The target is the FDX-ACB domain of the phenylalanine--tRNA ligase beta subunit from Bacteroides fragilis.

Target sequence: SKFPAVKRDLALLLDKKVQFAEIEKIAYETEKKLLKEVSLFDVYEGKNLEAGKKSYAVSFLLQDESQTLNDKMIDKIMSKLVKNLEDKLGAKLR

Starting nanobody binder, numbered sequentially rather than by an antibody scheme: QLQLVESGGGLVQAGGSLRLSCTASGFTFWMGWFRQGPGKEREFVASILVSGRITNYADSVKGRFTISRDNAKNTLYLQMNSLKSEDTAVYYCAAVAGYVSSDYEEPSAYDYWGKGTRVTVSS

The predicted pose of the binder on its target:
């Protein structure tokens, strides 16, 4: 592609039962065109989290084949992703 | 409100060592150290992911400084070895809770900041 991709990361606090595949499904359903990749790059389960919880570090690769994404467009996509992950999986941003 | 409190600054001779600490009042995703010398812009020193698995360093400190964290104590550390006079600065602890722009070397990526701790390296 002739337009740059943009990567954005989220730390998602989740019930330990939630699988990464559930996050992927929701993410791609939320943004079918501009979301190119969803990657899990860390899992944290330390004592400073609530019992039964874990933190997933998830990276989202965004790209538009027809233009360079600006901050407003990126922020809108990320807000939609966060809201759907919160609503459907009980995810929280910490 | 997440709060960050630095400690461990002081006067040290060139070639010496110093360890900085920063205690956070709660969970943090990325933490970092920045520094600001007299009349200079705040510059990136090092950053570390909550798991400790990913660390980044400014070229000027690679091999001399080590960032680490103890999540049981919500504490970030910076071990500074082989100190030089150009390391003289106020050192700031910074943190991000949940959303990151992926540019962890930029101060604008960090939502929370400590008041800083002064390090003076004498020649």
């Amino acid at each position: 592609s002739k337009f740059p991709a943009v990567k954005r990361d989220l730390a998602l606090l989740l019930d330990k039962k939630v699988q990464f595949a559930e996050i992927e499904k929701i993410a791609y359903e939320t943004e079918k065109k501009l979301l190119k990749e969803v990657s899990l790059f860390d899992v944290y389960e330390g004592k400073n989290l609530e019992a039964g919880k874990k933190s997933y570090a998830v990276s989202f690769l965004l790209q538009d084949e027809s233009q360079t994404l600006n901050d407003k467009m990126i922020d809108k996509i990320m807000s939609k992703l966060v809201k759907n992950l919160e609503d459907k999986l009980g995810a929280k941003l910490r | 409100q997440l709060q960050l409190v630095e400690s461990g600054g002081g006067l040290v001779q060139a070639g010496g060592s110093l360890r900085l600490s920063c205690t956070a009042s709660g969970f943090t995703f990325w933490m970092g150290w920045f520094r600001q010398g007299p009349g200079k812009e705040r510059e990136f020193v090092a950053s570390i992911l909550v798991s400790g698995r990913i660390t980044n360093y400014a070229d000027s400190v690679k091999g001399r400084f080590t960032i680490s964290r103890d999540n049981a104590k919500n504490t970030l550390y910076l071990q500074m070895n082989s100190l030089k006079s150009e390391d003289t600065a106020v050192y700031y602890c910074a943190a991000v809770a949940g959303y990151v722009s992926s540019d962890y070397e930029e101060p604008s990526a960090y939502d929370y900041w400590g008041k800083g701790t002064r390090v003076t390296v004498s020649s």

All structures and substitution effects here are inferred from computational predictions, and none is measured.

## Candidate 1: Tyr99His

With Tyr99His, predicted binding comes out far weaker than for the baseline, which is the starting design. Tyr99, in the binder's CDR3 loop, hydrogen-bonds to target Arg8 and rests against Arg8, Leu10 and Met78. With histidine, the model finds no reliable binding arrangement. The smaller, more polar ring probably covers this largely hydrophobic patch poorly, and Tyr99 stays.

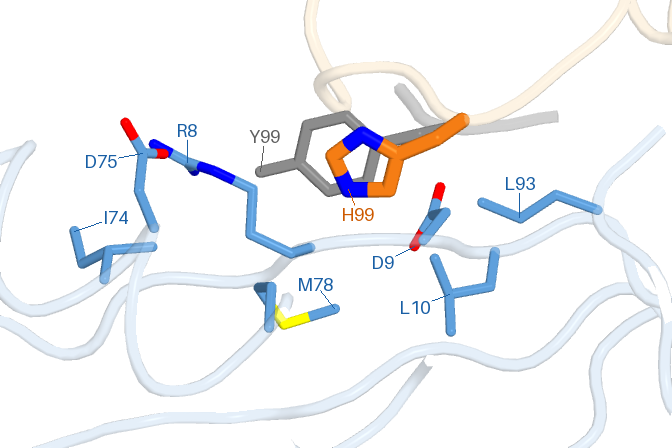
Tyr99His, with the old side chain in gray, the new one in orange and target residues, including Arg8, Leu10 and Met78, in blue. Each close-up shows one of several predicted models, with close polar atoms joined by dashes; only those that persist from model to model count as bonds in the text.

## Candidate 2: Val50Trp

Val50Trp is evaluated for its effect on binding, and the predicted call is neutral. Either side chain at this CDR2 position lies against target Tyr44. Binder Phe27 trades target Tyr44 and Leu49 for Ala11, and binder Asn71 loses its hydrogen bond to Tyr44, while binder Phe29 and Arg53 gain packing with target Asp9 and Asp42, respectively. The gains and losses appear to cancel, and Val50 stays.

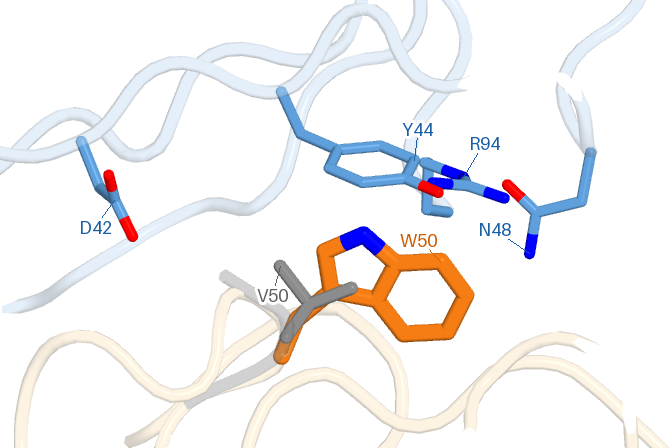
Val50Trp beside target Asp42, Tyr44, Asn48 and Arg94.

## Candidate 3: Arg53His/Gly98Trp

The binder with Arg53His/Gly98Trp is a weaker predicted hit than the baseline. In CDR2, Arg53's salt bridge to target Asp42 becomes a hydrogen bond from the mostly neutral histidine. In CDR3, Trp98 keeps the backbone bond to target Ala11, still bonds to the Arg94 backbone and adds packing against Leu93 and Arg94. Binder Asn74 loses its hydrogen bond to target Asn48. The lost charge pair may outweigh the added packing, but the effects cannot be separated, and neither substitution is kept.

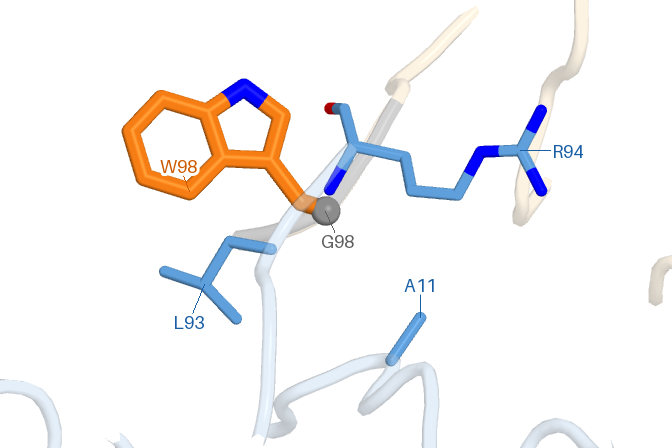
Gly98Trp with target Ala11, Leu93 and Arg94.

## Candidate 4: Leu49Gln

With Leu49Gln, modelled binding comes out much weaker than for the baseline. The binder's Leu49, in CDR2, sits against target Phe41 and Asp42, and the glutamine variant cannot be placed with confidence. A polar amide is likely a poor partner for the phenylalanine ring, so the baseline keeps leucine.

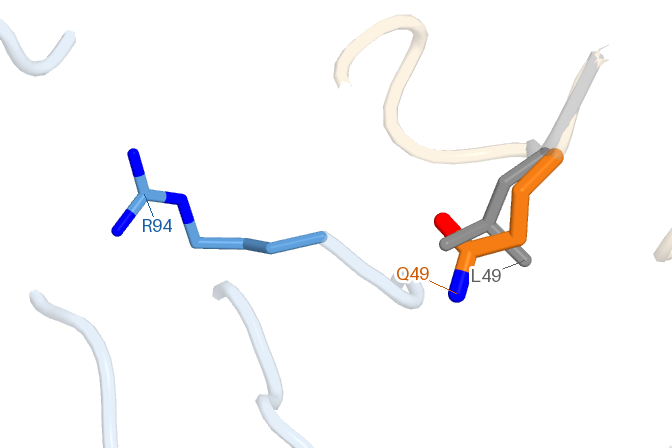
Leu49Gln, with the old binder laid onto the new pose and target Arg94 drawn.

## Candidate 5: Val100Ser/Ser101Asn

Val100Ser/Ser101Asn is assessed for binding, and the predicted call is favorable. Binder position 100 holds target Asp9 backbone to backbone, a bond that serine preserves. Next along CDR3, Ser101 only grazes target Lys7 and Arg8, whereas the longer Asn101 settles against Arg8. Binder Tyr99 loses its hydrogen bond to that arginine. The new packing may help, as may a small polar residue in these charged surroundings. The pair becomes the baseline.

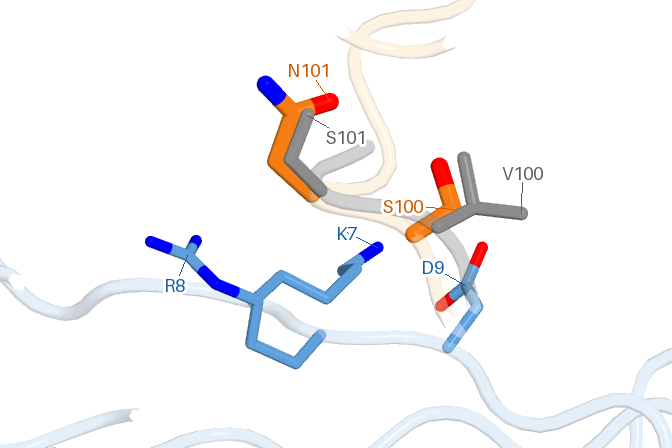
Val100Ser/Ser101Asn alongside target Lys7, Arg8 and Asp9.

## Candidate 6: Ser100Tyr/Asn101Trp

The binder with Ser100Tyr/Asn101Trp is predicted to be a far weaker hit than the baseline. These positions supply the backbone bond to target Asp9 and the contact with Arg8, and with two aromatics no trustworthy complex emerges. Their combined bulk may keep CDR3 from lying close along the target strand. Both are dropped.

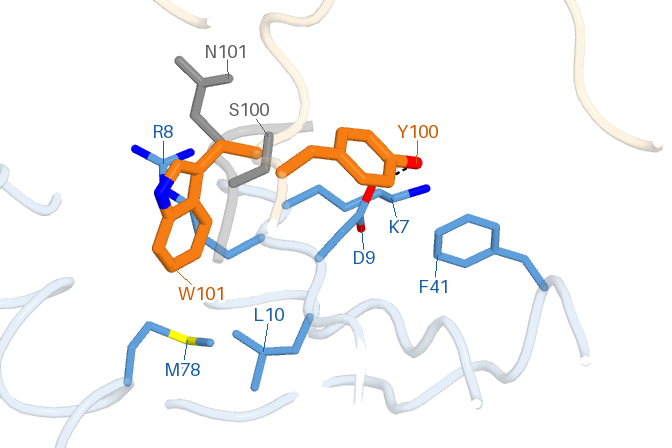
Ser100Tyr/Asn101Trp with target residues including Lys7, Arg8, Asp9 and Phe41.

## Candidate 7: Gly98Ile/Ser102Asp

With Gly98Ile/Ser102Asp, computed binding falls far below the baseline. Binder Gly98 pairs with the backbones of target Ala11 and Arg94, while binder Ser102 touches target Lys7 and hydrogen-bonds to Asp9. The variant has no dependable placement. Branched isoleucine could distort the backbone pairing, and aspartate could repel target Asp9. Either might suffice, and neither is kept.

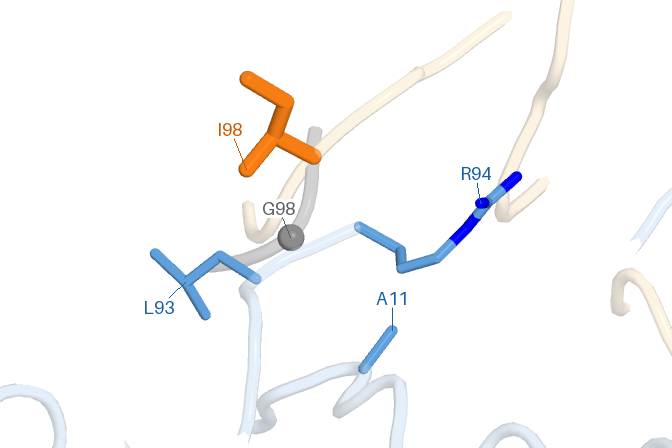
Gly98Ile near target Ala11, Leu93 and Arg94.

## Candidate 8: Val50Trp/Ser100Arg

Val50Trp/Ser100Arg is evaluated, and the predicted call on binding is strongly unfavorable. In the baseline these positions meet target Tyr44 and the Asp9 backbone, but the variant's docking is uncertain. Val50Trp alone is neutral on the starting design, so suspicion falls on binder Arg100, a long cation introduced near target Lys7 and Arg8. The baseline stands.

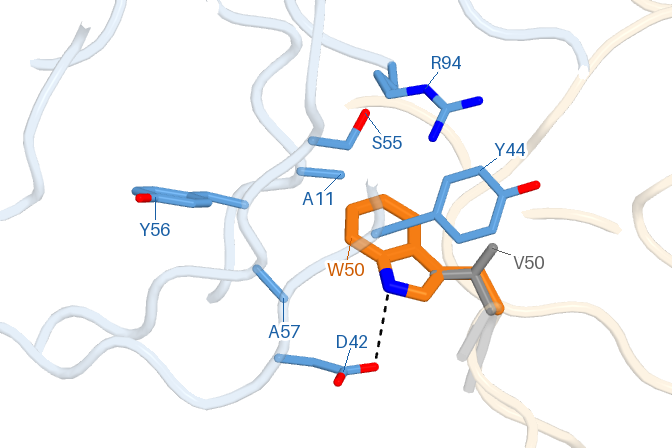
Val50Trp among target residues including Ala11, Asp42, Tyr44 and Arg94.

## Candidate 9: Leu49Ile/Glu105Ser

The binder with Leu49Ile/Glu105Ser is a far stronger predicted hit than the baseline. Binder Ile49 meets target Phe41 and Asp42 just as leucine does, and CDR3 position 105 has no lasting target contact before or after. The contacts therefore do not explain the gain. Isoleucine may fit better, or removing a negative charge may ease the approach to the target's aspartates. Both substitutions are carried forward.

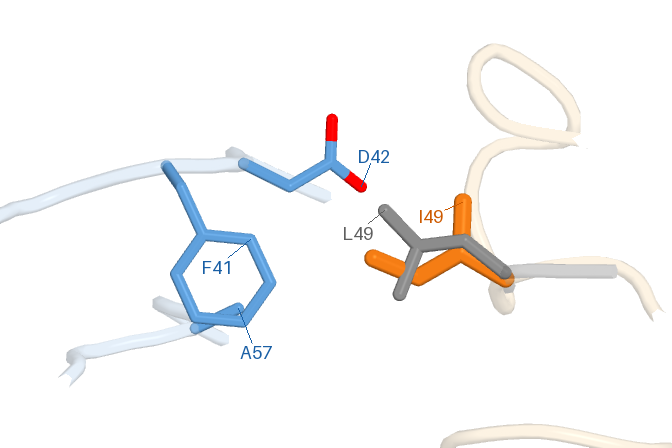
Leu49Ile with target Phe41, Asp42 and Ala57.

## Candidate 10: Arg53Met/Tyr99Ile

With Arg53Met/Tyr99Ile, predicted binding comes out far weaker than for the baseline. Binder Arg53 forms a salt bridge with target Asp42 and a hydrogen bond to the Val43 backbone, whereas uncharged methionine hardly reaches Asp42. Binder Tyr99, which in this baseline hydrogen-bonds to Asp75 on a target helix, also covers target Arg8, Leu10 and Met78. Isoleucine meets only Leu10 and Leu93. Both sites lose polar anchors, so both probably contribute, and the pair is set aside.

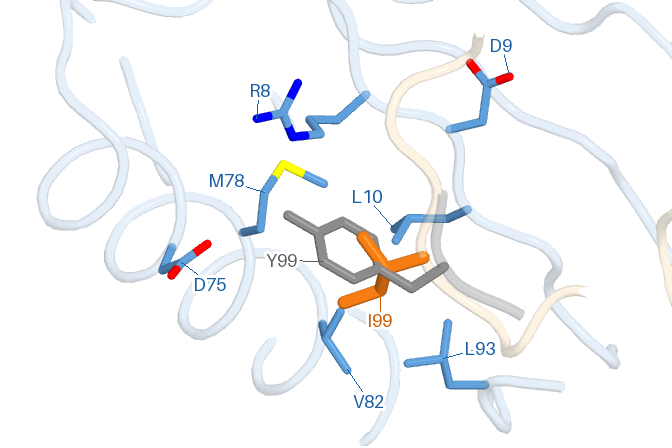
Tyr99Ile with target residues including Leu10, Asp75, Met78 and Leu93.

## Candidate 11: Ala97Ile

Ala97Ile is evaluated for its effect on binding, and the computed call is favorable. Ala97, in the binder's CDR3, only brushes target Ala11 and Arg94. Isoleucine packs against Arg94, and binder Phe29 gains contact with target Asp9. The larger hydrophobic side chain plausibly fills space beside the arginine's aliphatic stem. Ile97 joins the baseline.

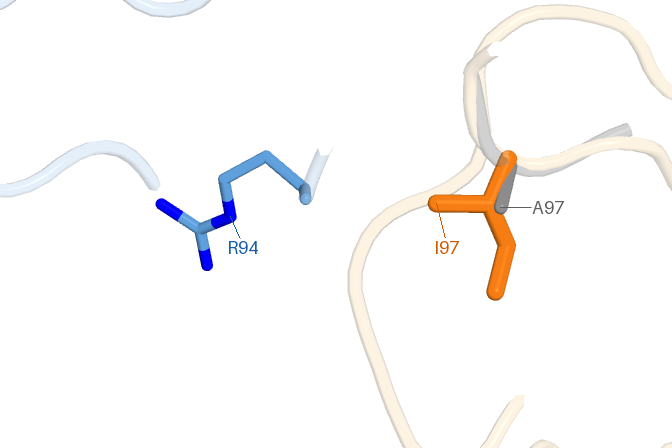
Ala97Ile next to target Arg94.

## Candidate 12: Ser51Tyr

The binder with Ser51Tyr is modelled as a much weaker hit than the baseline. Ser51, in CDR2, hydrogen-bonds to target Asp42 and tucks against Tyr44. With tyrosine, the model settles on no convincing complex. The hydroxyl now sits at the end of a large ring, probably too far out to make the same bond in this space. Ser51 stays.

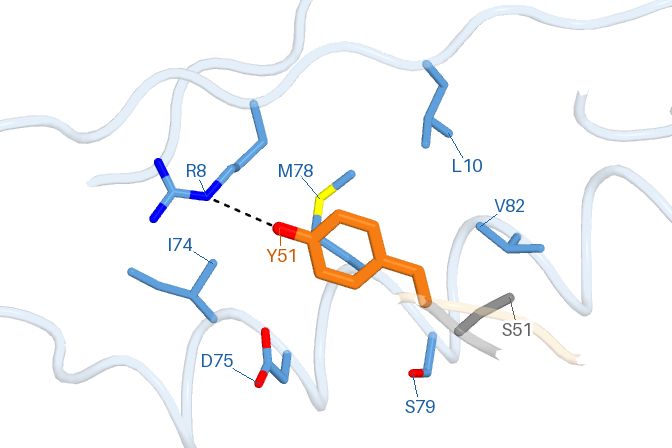
Ser51Tyr, with the old binder laid onto the new pose and target residues including Arg8, Leu10, Asp75 and Met78.

## Candidate 13: Tyr99Ser/Asn101Ser

With Tyr99Ser/Asn101Ser, binding is predicted to be weaker than for the baseline. Binder Ser99 only skims target Asp9 and Leu10, giving up tyrosine's packing and its bond to target Asp75. Binder Ser101 is left with marginal contact to target Lys7 and Arg8. Losing the ring seems the larger cost, though this pair does not isolate it. Neither substitution is retained.

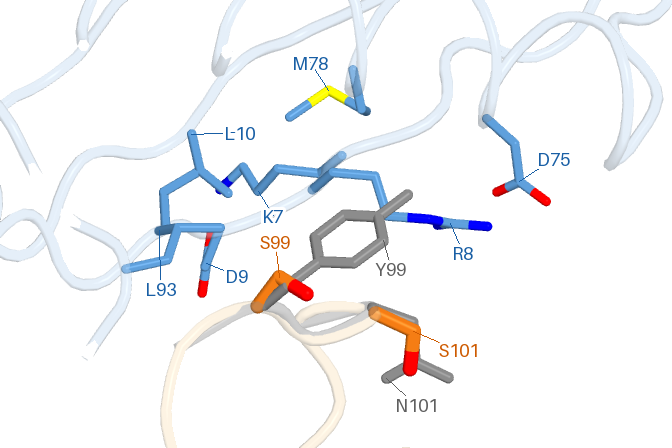
Tyr99Ser/Asn101Ser with target residues including Arg8, Leu10, Asp75 and Met78.

## Candidate 14: Ile97Glu/Gly98Ile

Ile97Glu/Gly98Ile is assessed for binding, and the predicted call is strongly unfavorable. In the baseline, binder Ile97 leans on target Arg94 and binder Gly98 bonds to the backbone of target Ala11. Glutamate could in principle pair with the arginine, yet no reliable complex results. Both candidates containing Gly98Ile end this way, which suggests that branching close to the backbone is poorly tolerated there, although neither tests it alone. The baseline is unchanged.

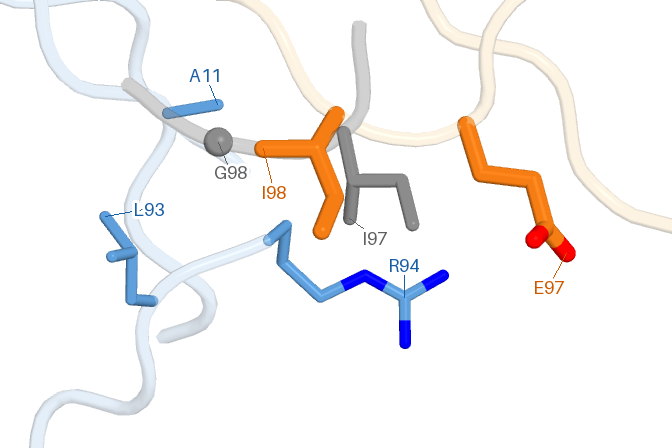
Ile97Glu/Gly98Ile beside target Ala11, Leu93 and Arg94.

## Candidate 15: Ser100Thr/Asn101Ser

The binder with Ser100Thr/Asn101Ser is a predicted hit comparable to the baseline. Binder Thr100 preserves the backbone bond to target Asp9, while serine at 101 largely withdraws from target Arg8. Binder Phe29 and Tyr99 pick up contacts with target Leu10 and Leu93, respectively. Either these compensate or the asparagine's packing matters little. The baseline keeps Ser100 and Asn101.

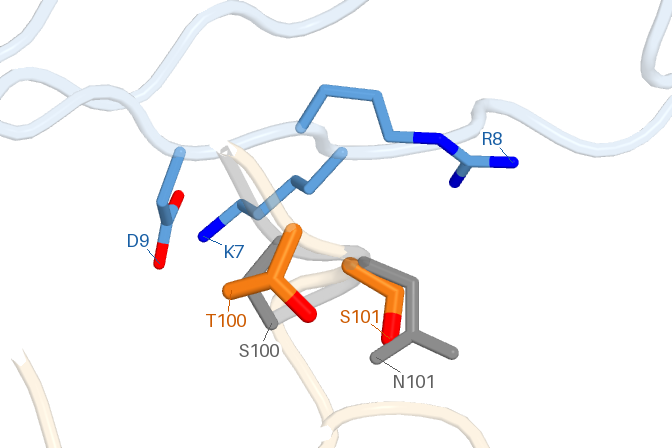
Ser100Thr/Asn101Ser along target Lys7, Arg8 and Asp9.

## Candidate 16: Tyr99Leu/Asn101Ser

With Tyr99Leu/Asn101Ser, computed binding comes out weaker than for the baseline. Binder Leu99 still reaches target Leu10 and Met78 but loses Arg8 and the bond to Asp75, and binder Ser101 again makes only faint contact. Binder Ser102 loses its hydrogen bond to target Asp9, while binder Phe29 and Tyr104 gain packing with target Leu10 and Asp9, respectively. Since Asn101Ser is tolerated in the previous candidate, leucine is the likelier cause, suggesting that hydrophobicity alone cannot replace tyrosine. The pair is dropped.

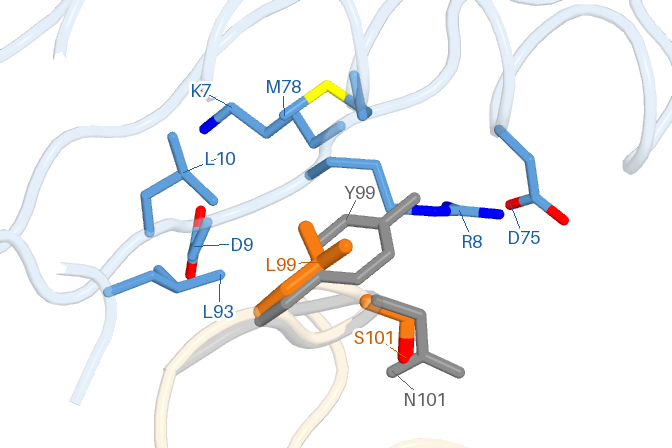
Tyr99Leu/Asn101Ser with target residues including Arg8, Leu10, Asp75 and Met78.

## Candidate 17: Asn101Asp/Ser102Gly

Asn101Asp/Ser102Gly is evaluated, and the predicted call on binding is strongly unfavorable. The baseline residues lie against target Arg8 and hydrogen-bond to target Asp9, respectively, and the variant's position on the target is uncertain. Glycine removes the hydroxyl and may loosen CDR3, while the new carboxylate may be repelled by Asp9 despite the neighboring arginine. Neither is adopted.

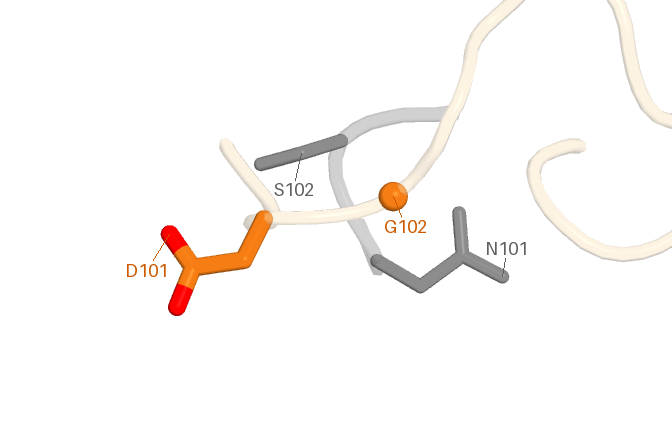
Asn101Asp/Ser102Gly, with the old binder laid onto the new pose and no target residue close enough to draw.

## Final design

The best design is candidate 11, which carries Leu49Ile/Ala97Ile/Val100Ser/Ser101Asn/Glu105Ser. Its interface is confidently modelled, and its predicted binding is far stronger than that of the starting design.

Final sequence: QLQLVESGGGLVQAGGSLRLSCTASGFTFWMGWFRQGPGKEREFVASIIVSGRITNYADSVKGRFTISRDNAKNTLYLQMNSLKSEDTAVYYCAAVIGYSNSDYSEPSAYDYWGKGTRVTVSS

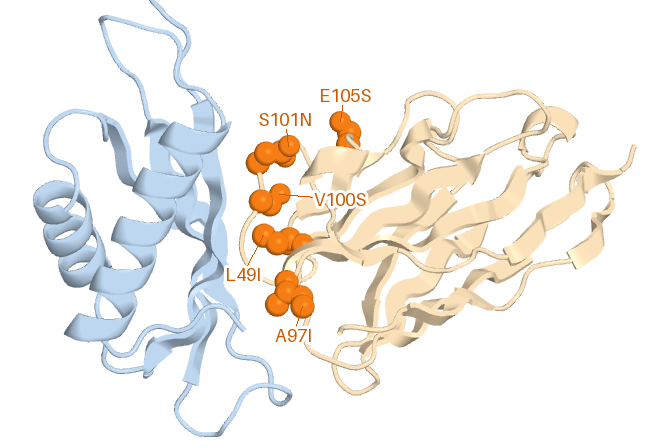
The final complex, with the target in pale blue, the binder in pale orange and side chains that differ from the start as orange spheres.

## What the target wants

The predictions favor a CDR3 that lies along the target strand from Lys7 to Ala11, with binder Gly98 and Ser100 bonding backbone to backbone with target Ala11 and Asp9. Binder Tyr99 combines packing against target Arg8, Leu10 and Met78 with a hydrogen bond to Asp75, and every candidate that replaces it fares worse. Around it, the favored binder has isoleucine at 97 against target Arg94, small neutral polar residues at 100 and 101, and Ser102 and Tyr104 bonding to target Asp9.

At the target strand from Phe41 to Tyr44, the predictions favor hydrophobic residues at binder positions 49 and 50, with the small Ser51 and the positive Arg53 both engaging target Asp42. Binder Ile49 and Ser105 bring a large predicted gain together, with their shares unresolved. Binder Phe27 and Phe29 add aromatic packing and binder Asn71 bonds to target Tyr44, though these, like Tyr104, are never varied.

The predictions disfavor glutamine at binder position 49, tyrosine at 51 and histidine at 99. On the less direct evidence of paired substitutions, they also argue against removing the charge at 53, placing isoleucine at 98, putting bulky or charged residues at 100 and 101, and giving up the serine at 102.